Side-chain changes in a minibinder directed at PhnH

The target is the PhnH subunit of alpha-D-ribose 1-methylphosphonate 5-triphosphate synthase, from Gammaproteobacteria: MNSIALQIGFQEPVTDAQQVFRSLLKVMSEPGVIESLDQATTLETLCPAAFSTCLALLDSTTRIWLAEPFNSDAVAKNLSFHTGCRLTQTVGEADFVLCRADQLPQLDQLKRGSAEYPDRGCTLLVQVDQISDTALPESTVLRLQGPGIPGQRTLAISSLPRELIHYLTGRPDPFPLGLDIVLLADNVVTAIPRTTRVEVN

The starting design is a 73-residue minibinder: MISLEELVKVLRKNFGNKDDLDPSAAIMLAKFLRRALESGVVDEAMIKEFLKNPNPEKLEELIELIKEKRRRR

Structure prediction before any mutation:
């Protein structure tokens, strides 16, 4: 079977990776800010922001777990080819989880890091249909507070699953342990890192 | 070897000549730098030079170097 086509990743790998990483630092520093990520194009159902994020963050030292529908041969082959990342079938080993919001793995199985090594916690790359700074029909509206947020910030996300909302509002892990959540839709990204307090409006 | 705690502390202290970097952003950057060091793409001297005055421009230069070296590997 030789039918799996490799797709172009970044058109300008060095420059594009710099831009993506700058945007990712922005959304982690100012949770709930929405940034553009469109340096890569759609790969099957993986949106441009999600593919761009993978291209920037993955490398040969990282293990990524792919939920359906992202566990296709085409996505797996393209991610491995462009980044050298390691695919894992064991979600508890993953440095990154790539999933749609409706295919969230069991969160209690994911690495939280440790006080000595908080960087070993899992980062969830969650693709959603829509991200907005204003309320949308049938969206979950979150109120964010914490480091990098002056006062509070409103973030509207389409169709967040109850399990993720419960995790975000409960935040069971003491700092510096925890999961960082990166939300991706079409050409935009936002983040809700472990330090962000979350309430549902 | 540079400890992650030291990386996070330095990165939080005045990144970009404005405010301290948020703890989670500092952790993400530290993850990136630690992985680059562990893979041999950069060495401790390069990291230590960056940490003397971390800022977005120097970070972009370091990312460029890391991606260039990965492309050759």
């Amino acid at each position: 079977m030789n039918s799996i086509a490799l797709q172009i990743g970044f058109q300008e790998p060095v420059t594009d990776a710099q831009q993506v990483f700058r945007s990712l630092l922005k959304v982690m520093s100012e949770p709930g800010v929405i940034e553009s990520l469109d340096q890569a194009t759609t790969l099957e159902t993986l949106c441009p922001a999600a593919f761009s994020t993978c291209l920037a963050l993955l490398d040969s030292t990282t293990r990524i777990w792919l939920a359906e529908p992202f566990n296709s041969d085409a996505v797996a082959k393209n991610l491995s080819f462009h980044t050298g990342c390691r695919l894992t079938q064991t979600v508890g080993e993953a440095d990154f989880v790539l999933c749609r919001a409706d295919q969230l793995p069991q969160l209690d199985q994911l690495k939280r890091g440790s006080a000595e090594y908080p960087d070993r916690g899992c980062t969830l790359l969650v693709q959603v249909d829509q991200i907005s700074d204003t309320a949308l029909p049938e969206s979950t509206v979150l109120r964010l507070q914490g480091p990098g947020i002056p006062g509070q910030r409103t973030l509207a996300i389409s169709s967040l699953p109850r399990e993720l909302i419960h995790y975000l509002t409960g935040r069971p892990d003491p700092f510096p342990l925890g999961l960082d959540i990166v939300l991706l839709a079409d050409n935009v990204v936002t983040a809700i890192p472990r330090t962000t307090r979350v309430e549902v409006n | 070897m540079i400890s992650l705690e030291e990386l996070v502390k330095v990165l939080r202290k005045n990144f970009g000549n404005k405010d301290d970097l948020d703890p989670s952003a500092a952790i993400m950057l530290a993850k990136f730098l630690r992985r680059a060091l562990e893979s041999g793409v950069v060495d401790e001297a390069m990291i230590k030079e960056f940490l003397k005055n971390p800022n977005p421009e120097k970070l972009e230069e370091l990312i460029e170097l890391i991606k260039e070296k990965r492309r050759r590997r």

The site on the target includes a nonpolar helical patch formed by Phe21, Leu24, Leu25, Met28 and Leu57. Nearby loops supply acidic residues (Asp59, Asp95, Asp119) and rings (Tyr117, Pro147, Phe175). The binder faces this surface mainly with its second and fourth helices. All structures and binding outcomes described here come from computational prediction, not from measurement.

The first design carries K67R in helix 4, where the binder's Lys67 touches target Ala17 and hydrogen-bonds to the backbone of target Ala56. With K67R, the binder is expected to bind about as tightly as before. Arginine keeps both interactions, which suggests that either long, basic side chain can do this job. The starting design remains the running best.

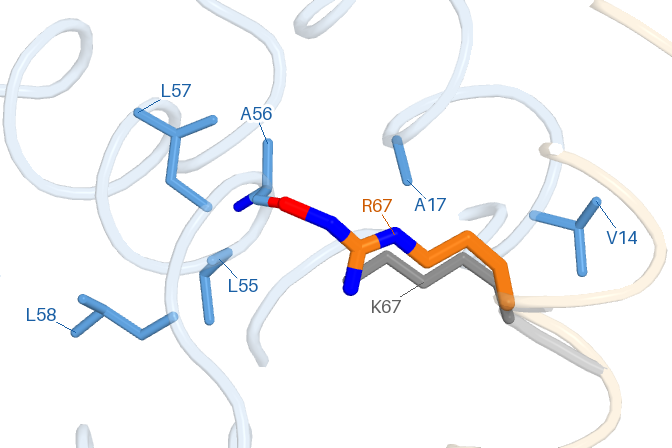
K67R near target Ala17 and Ala56, with the old side chain gray, the new one orange and target residues blue. Here and below, any dashes link polar atoms that lie close in one sampled model; some don't hold up in repeat predictions, and the text doesn't count them.

D22T changes the loop before helix 2, where the binder's Asp22 rests against target Ser29. The predicted effect on binding is favorable, and the mutation is kept. Thr22 retains that contact, reaches target Pro147 and hydrogen-bonds to the backbone of target Met28. Elsewhere, binder Ser24 bonds to target Thr195, and binder Arg34 forms a salt bridge with target Asp119. A neutral side chain is probably easier to bury at this uncharged edge than a carboxylate.

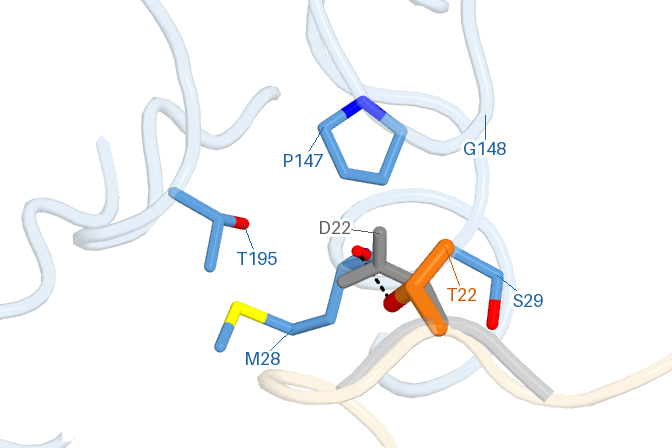
D22T beside target Met28, Ser29 and Pro147.

R73K replaces the binder's terminal arginine, which has no lasting contact with the target. In the model, this design plausibly binds much the same, and it is set aside. Lys73 only grazes target Ser60, apparently too lightly to matter.

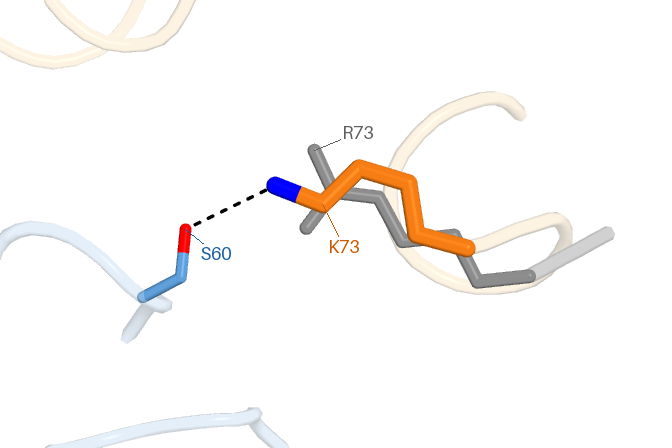
R73K with target Ser60.

L29I alters a helix 2 leucine that lies against target Phe21. Put simply, the binder is predicted to hold on much as before, so Leu29 stays. Isoleucine meets target Leu25 instead, seemingly trading one nonpolar contact for another of similar worth.

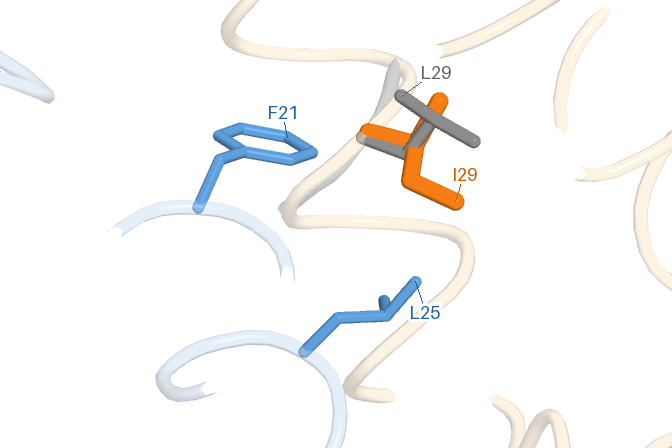
L29I with target Phe21 and Leu25.

M28F changes the binder's own Met28, which sits against target Phe21, Leu24 and Met28. Its computed effect is to improve binding, and it joins the running best. The ring keeps those neighbors and also reaches target Leu25 and Leu57. A broad, rigid side chain likely fills this hydrophobic patch more completely than flexible methionine.

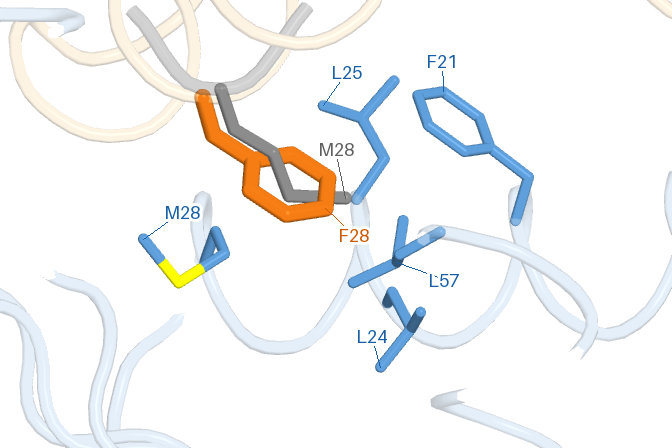
M28F among target Phe21, Leu24, Leu25, Met28 and Leu57.

Consider L4P/R71M. The binder's Leu4, in helix 1, touches target Tyr117 and Asp119, while its Arg71, in helix 4, touches target Pro13. Predicted affinity is raised, and both mutations are carried forward. The new residues keep the same partners, and binder Pro23 now meets target Pro147, although some contacts elsewhere are lost. Proline may suit the start of a helix, and methionine a nonpolar neighbor, but the contacts offer no clear explanation and neither mutation can be credited alone.

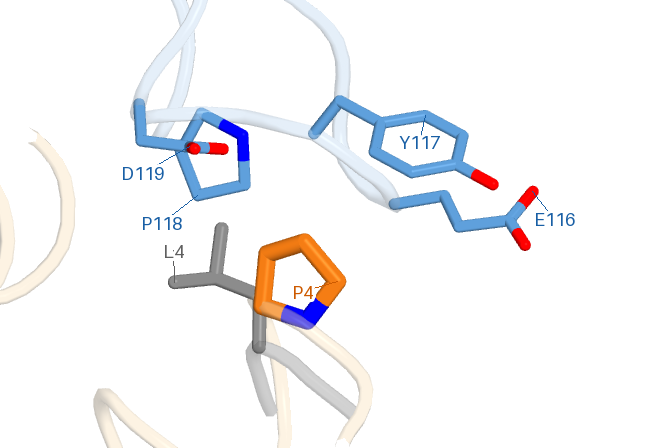
L4P beside target Tyr117, Pro118 and Asp119.

L21K/K67I pairs a loop mutation with one in helix 4. The binder's Leu21 brushes target Ser29, and its Lys67 now lies against target Val14 and Ala17 while bonding to the backbone of target Leu55. With this pair, the binder is expected to bind about as tightly, and neither mutation is kept. Lys21 finds no stable partner, while Ile67 gives up the hydrogen bond and settles against target Ala17, Gln18 and Phe21. Gains and losses may cancel.

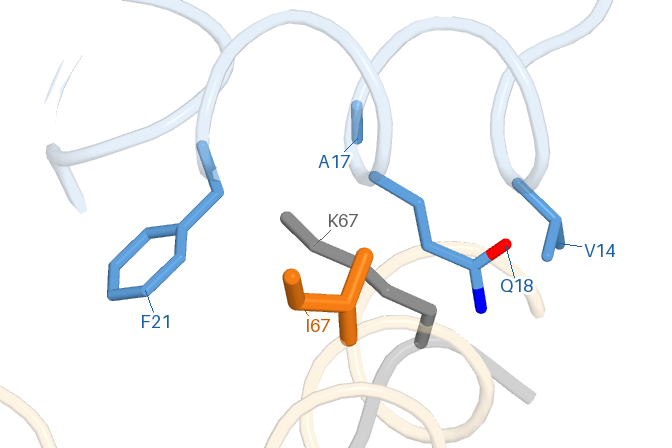
K67I near target Ala17, Gln18 and Phe21, with the old binder overlaid on the new pose.

F28L replaces the binder's ring in the patch around target Phe21 and Leu57. The prediction for binding is unfavorable, and Phe28 stays. Leucine touches only target Leu24 and Met28, losing Phe21, Leu25 and Leu57. Since methionine also does less well than phenylalanine, this position appears to need size and reach as well as hydrophobicity.

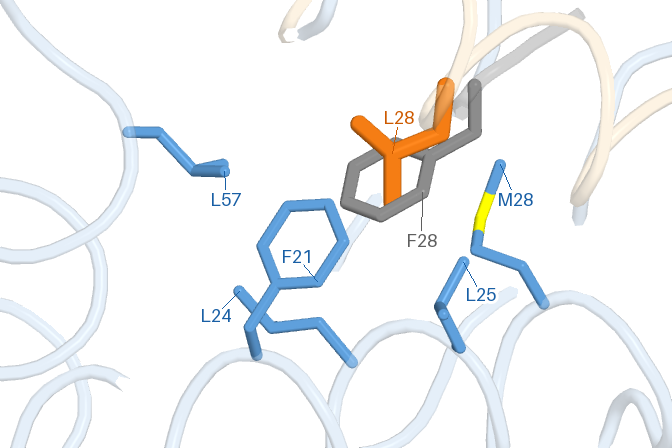
F28L among target Phe21, Leu24, Leu25, Met28 and Leu57.

L21K next appears alone, again replacing the leucine that skims target Ser29. On the model's evidence, this design plausibly binds worse, and it is dropped. Lysine makes only glancing contact with target Pro147, and binder Pro4 loses contact with target Asp119. These small changes do not readily explain the result; leucine may help shape the loop leading into helix 2.

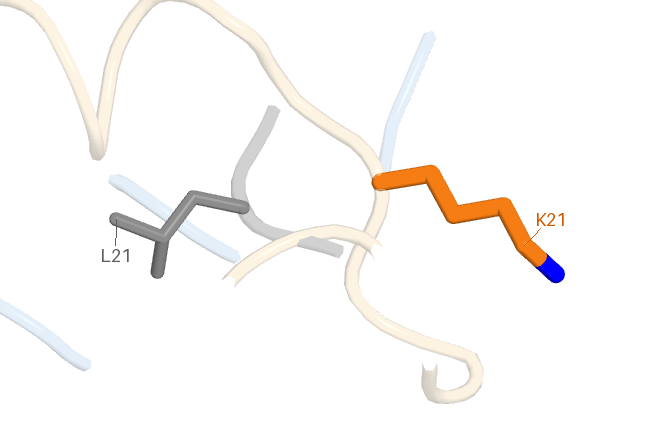
L21K with the old binder overlaid on the new pose and no target residue near enough to draw.

R35M removes a helix 2 arginine with mixed surroundings on the target: it bonds to the Thr61 backbone, touches Thr62 and forms a salt bridge with Asp95, but lies near the like charge of Lys111. In short, the binder is predicted to stick much as before, and Arg35 is retained. Methionine leans on target Phe96. That contact and the relief of repulsion may offset the lost polar bonds.

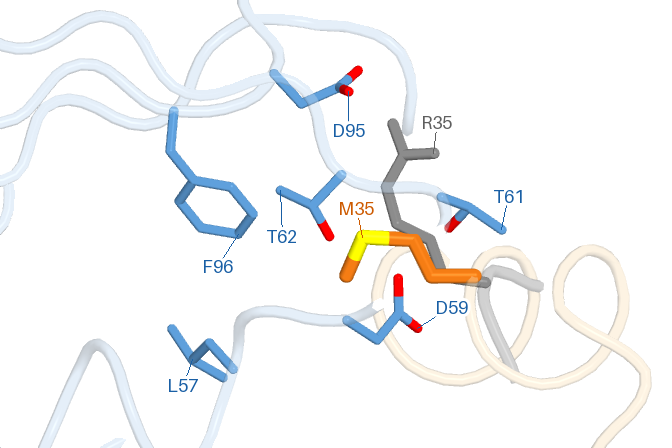
R35M near target Thr61, Thr62, Asp95 and Phe96.

L7I/R35Q changes the same arginine, still paired with target Asp95, together with the binder's Leu7, a helix 1 residue with no persistent target contact. What the pair does to modelled binding is improve it, and both mutations enter the running best. Ile7 stays out of the interface. Gln35 hydrogen-bonds to target Asp59 and the backbone of target Leu57, and touches target Thr62. Glutamine may help by shedding the charge while, unlike methionine, still making hydrogen bonds, but an effect of Ile7 within the binder cannot be excluded.

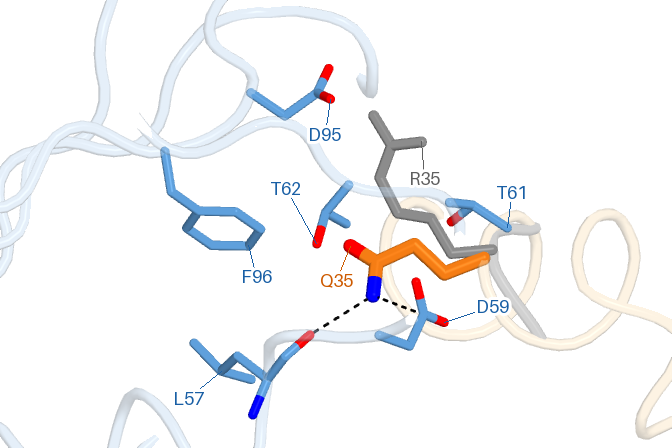
R35Q near target Leu57, Asp59, Thr62 and Asp95.

Now consider K67I alone, which replaces the lysine touching target Val14 and Ala17 and bonded to the target's Leu55 backbone. Predicted affinity is essentially neither raised nor lowered, so Lys67 stays. Isoleucine again lies against target Ala17, Gln18 and Phe21, and this packing probably compensates for the missing bond.

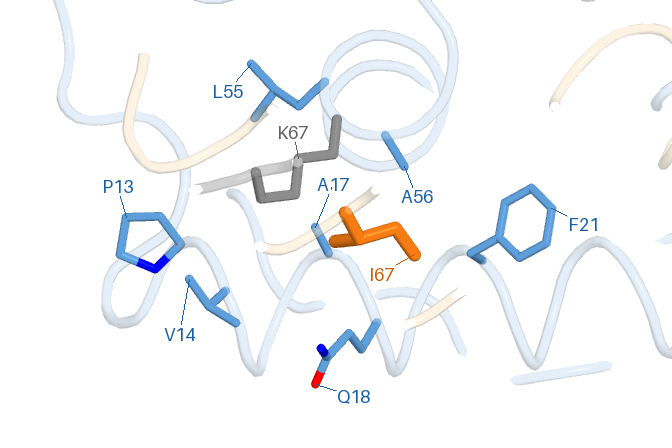
K67I among target Val14, Ala17, Gln18, Phe21 and Leu55.

L11I/E64D alters the binder's Leu11, in helix 1 and without a regular target partner, and its Glu64, which touches target Val14 from helix 4. With these mutations, the binder is expected to bind far less tightly, and both are discarded. Ile11 likewise finds no partner, while Asp64 hydrogen-bonds to target Gln18. Binder Glu60 loses its backbone bond to that glutamine, and binder Phe15 and Leu59 part from target Leu25 and Phe21, respectively. The shorter acid or altered internal packing could be shifting the helices; the two effects cannot be separated here.

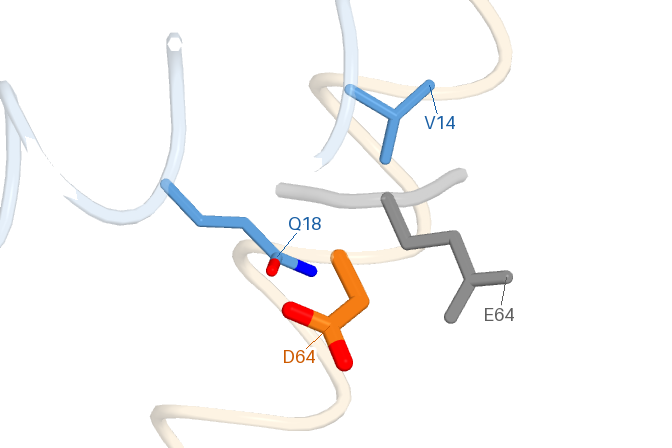
E64D with target Val14 and Gln18.

L21K returns on the current running best, where binder Leu21 still only brushes target Ser29. The computed verdict is strongly unfavorable, and leucine is retained. Lysine again grazes target Pro147, while binder Ser24 loses its bond to the backbone of target Thr195 and binder Lys31 loses contact with target Asp119. An indirect effect on the seating of helix 2 is possible, though it would have to depend on context, since L21K/K67I shows no clear penalty.

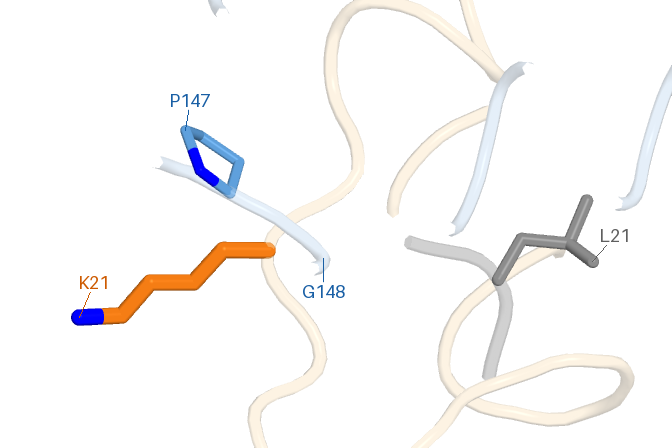
L21K near target Pro147 and Gly148, with the old binder overlaid on the new pose.

E68N changes a helix 4 glutamate that just reaches target Val14. As modelled, this design plausibly binds about the same, and it is not adopted. Asparagine makes an equally faint contact, suggesting that the charge matters little here.

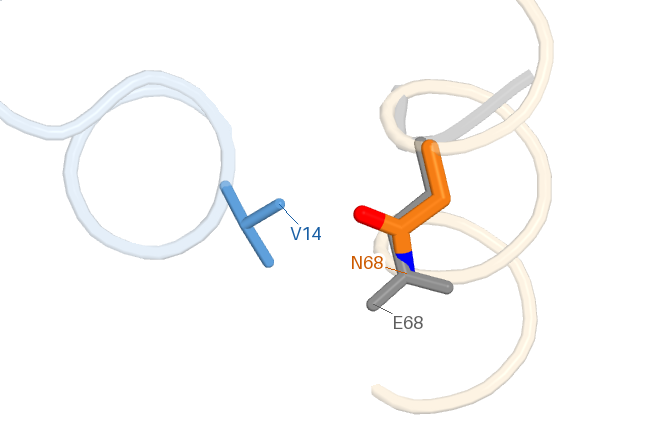
E68N with target Val14.

The best design overall carries L4P/L7I/D22T/M28F/R35Q/M71 in place of the starting residues, the last of these from R71M. It is predicted to bind far better than the starting design, and its interface is modelled with confidence.

Its sequence is: MISPEEIVKVLRKNFGNKDDLTPSAAIFLAKFLRQALESGVVDEAMIKEFLKNPNPEKLEELIELIKEKRMRR

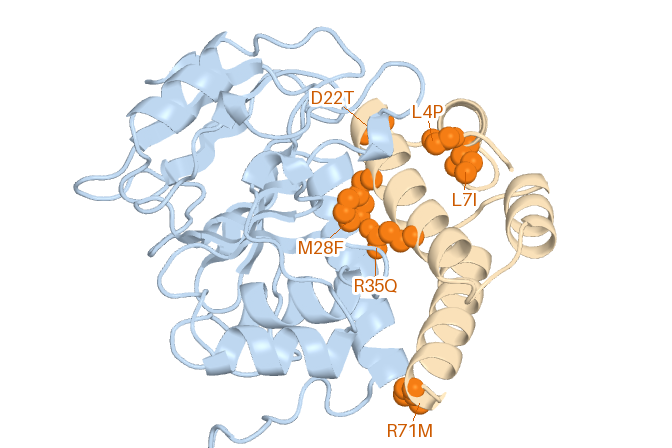
The final complex, with the target pale blue, the binder pale orange and side chains that differ from the start as orange spheres.

The predictions favor a binder that covers the target's nonpolar patch with a large aromatic side chain at position 28, supported by binder Leu29, Phe32, Leu59 and Ile63 around target Phe21. At the edge they favor small, neutral threonine at binder position 22 and, in combination with Ile7, a hydrogen-bonding glutamine at 35. Binder Pro4 and Met71 are likewise supported only as a pair. Salt bridges from binder Arg34 to target Asp119 and from binder Glu60 to target Arg22 complete the modelled interface, along with bonds from binder Lys31 and Arg70 to the target backbone. Binder position 67 accepts either a basic side chain or isoleucine, and the mutations tried at 29, 68 and 73 change little. The predictions argue against a smaller side chain at 28, lysine alone at 21, and the L11I/E64D pair, which shows that even conservative mutations can carry a large predicted cost.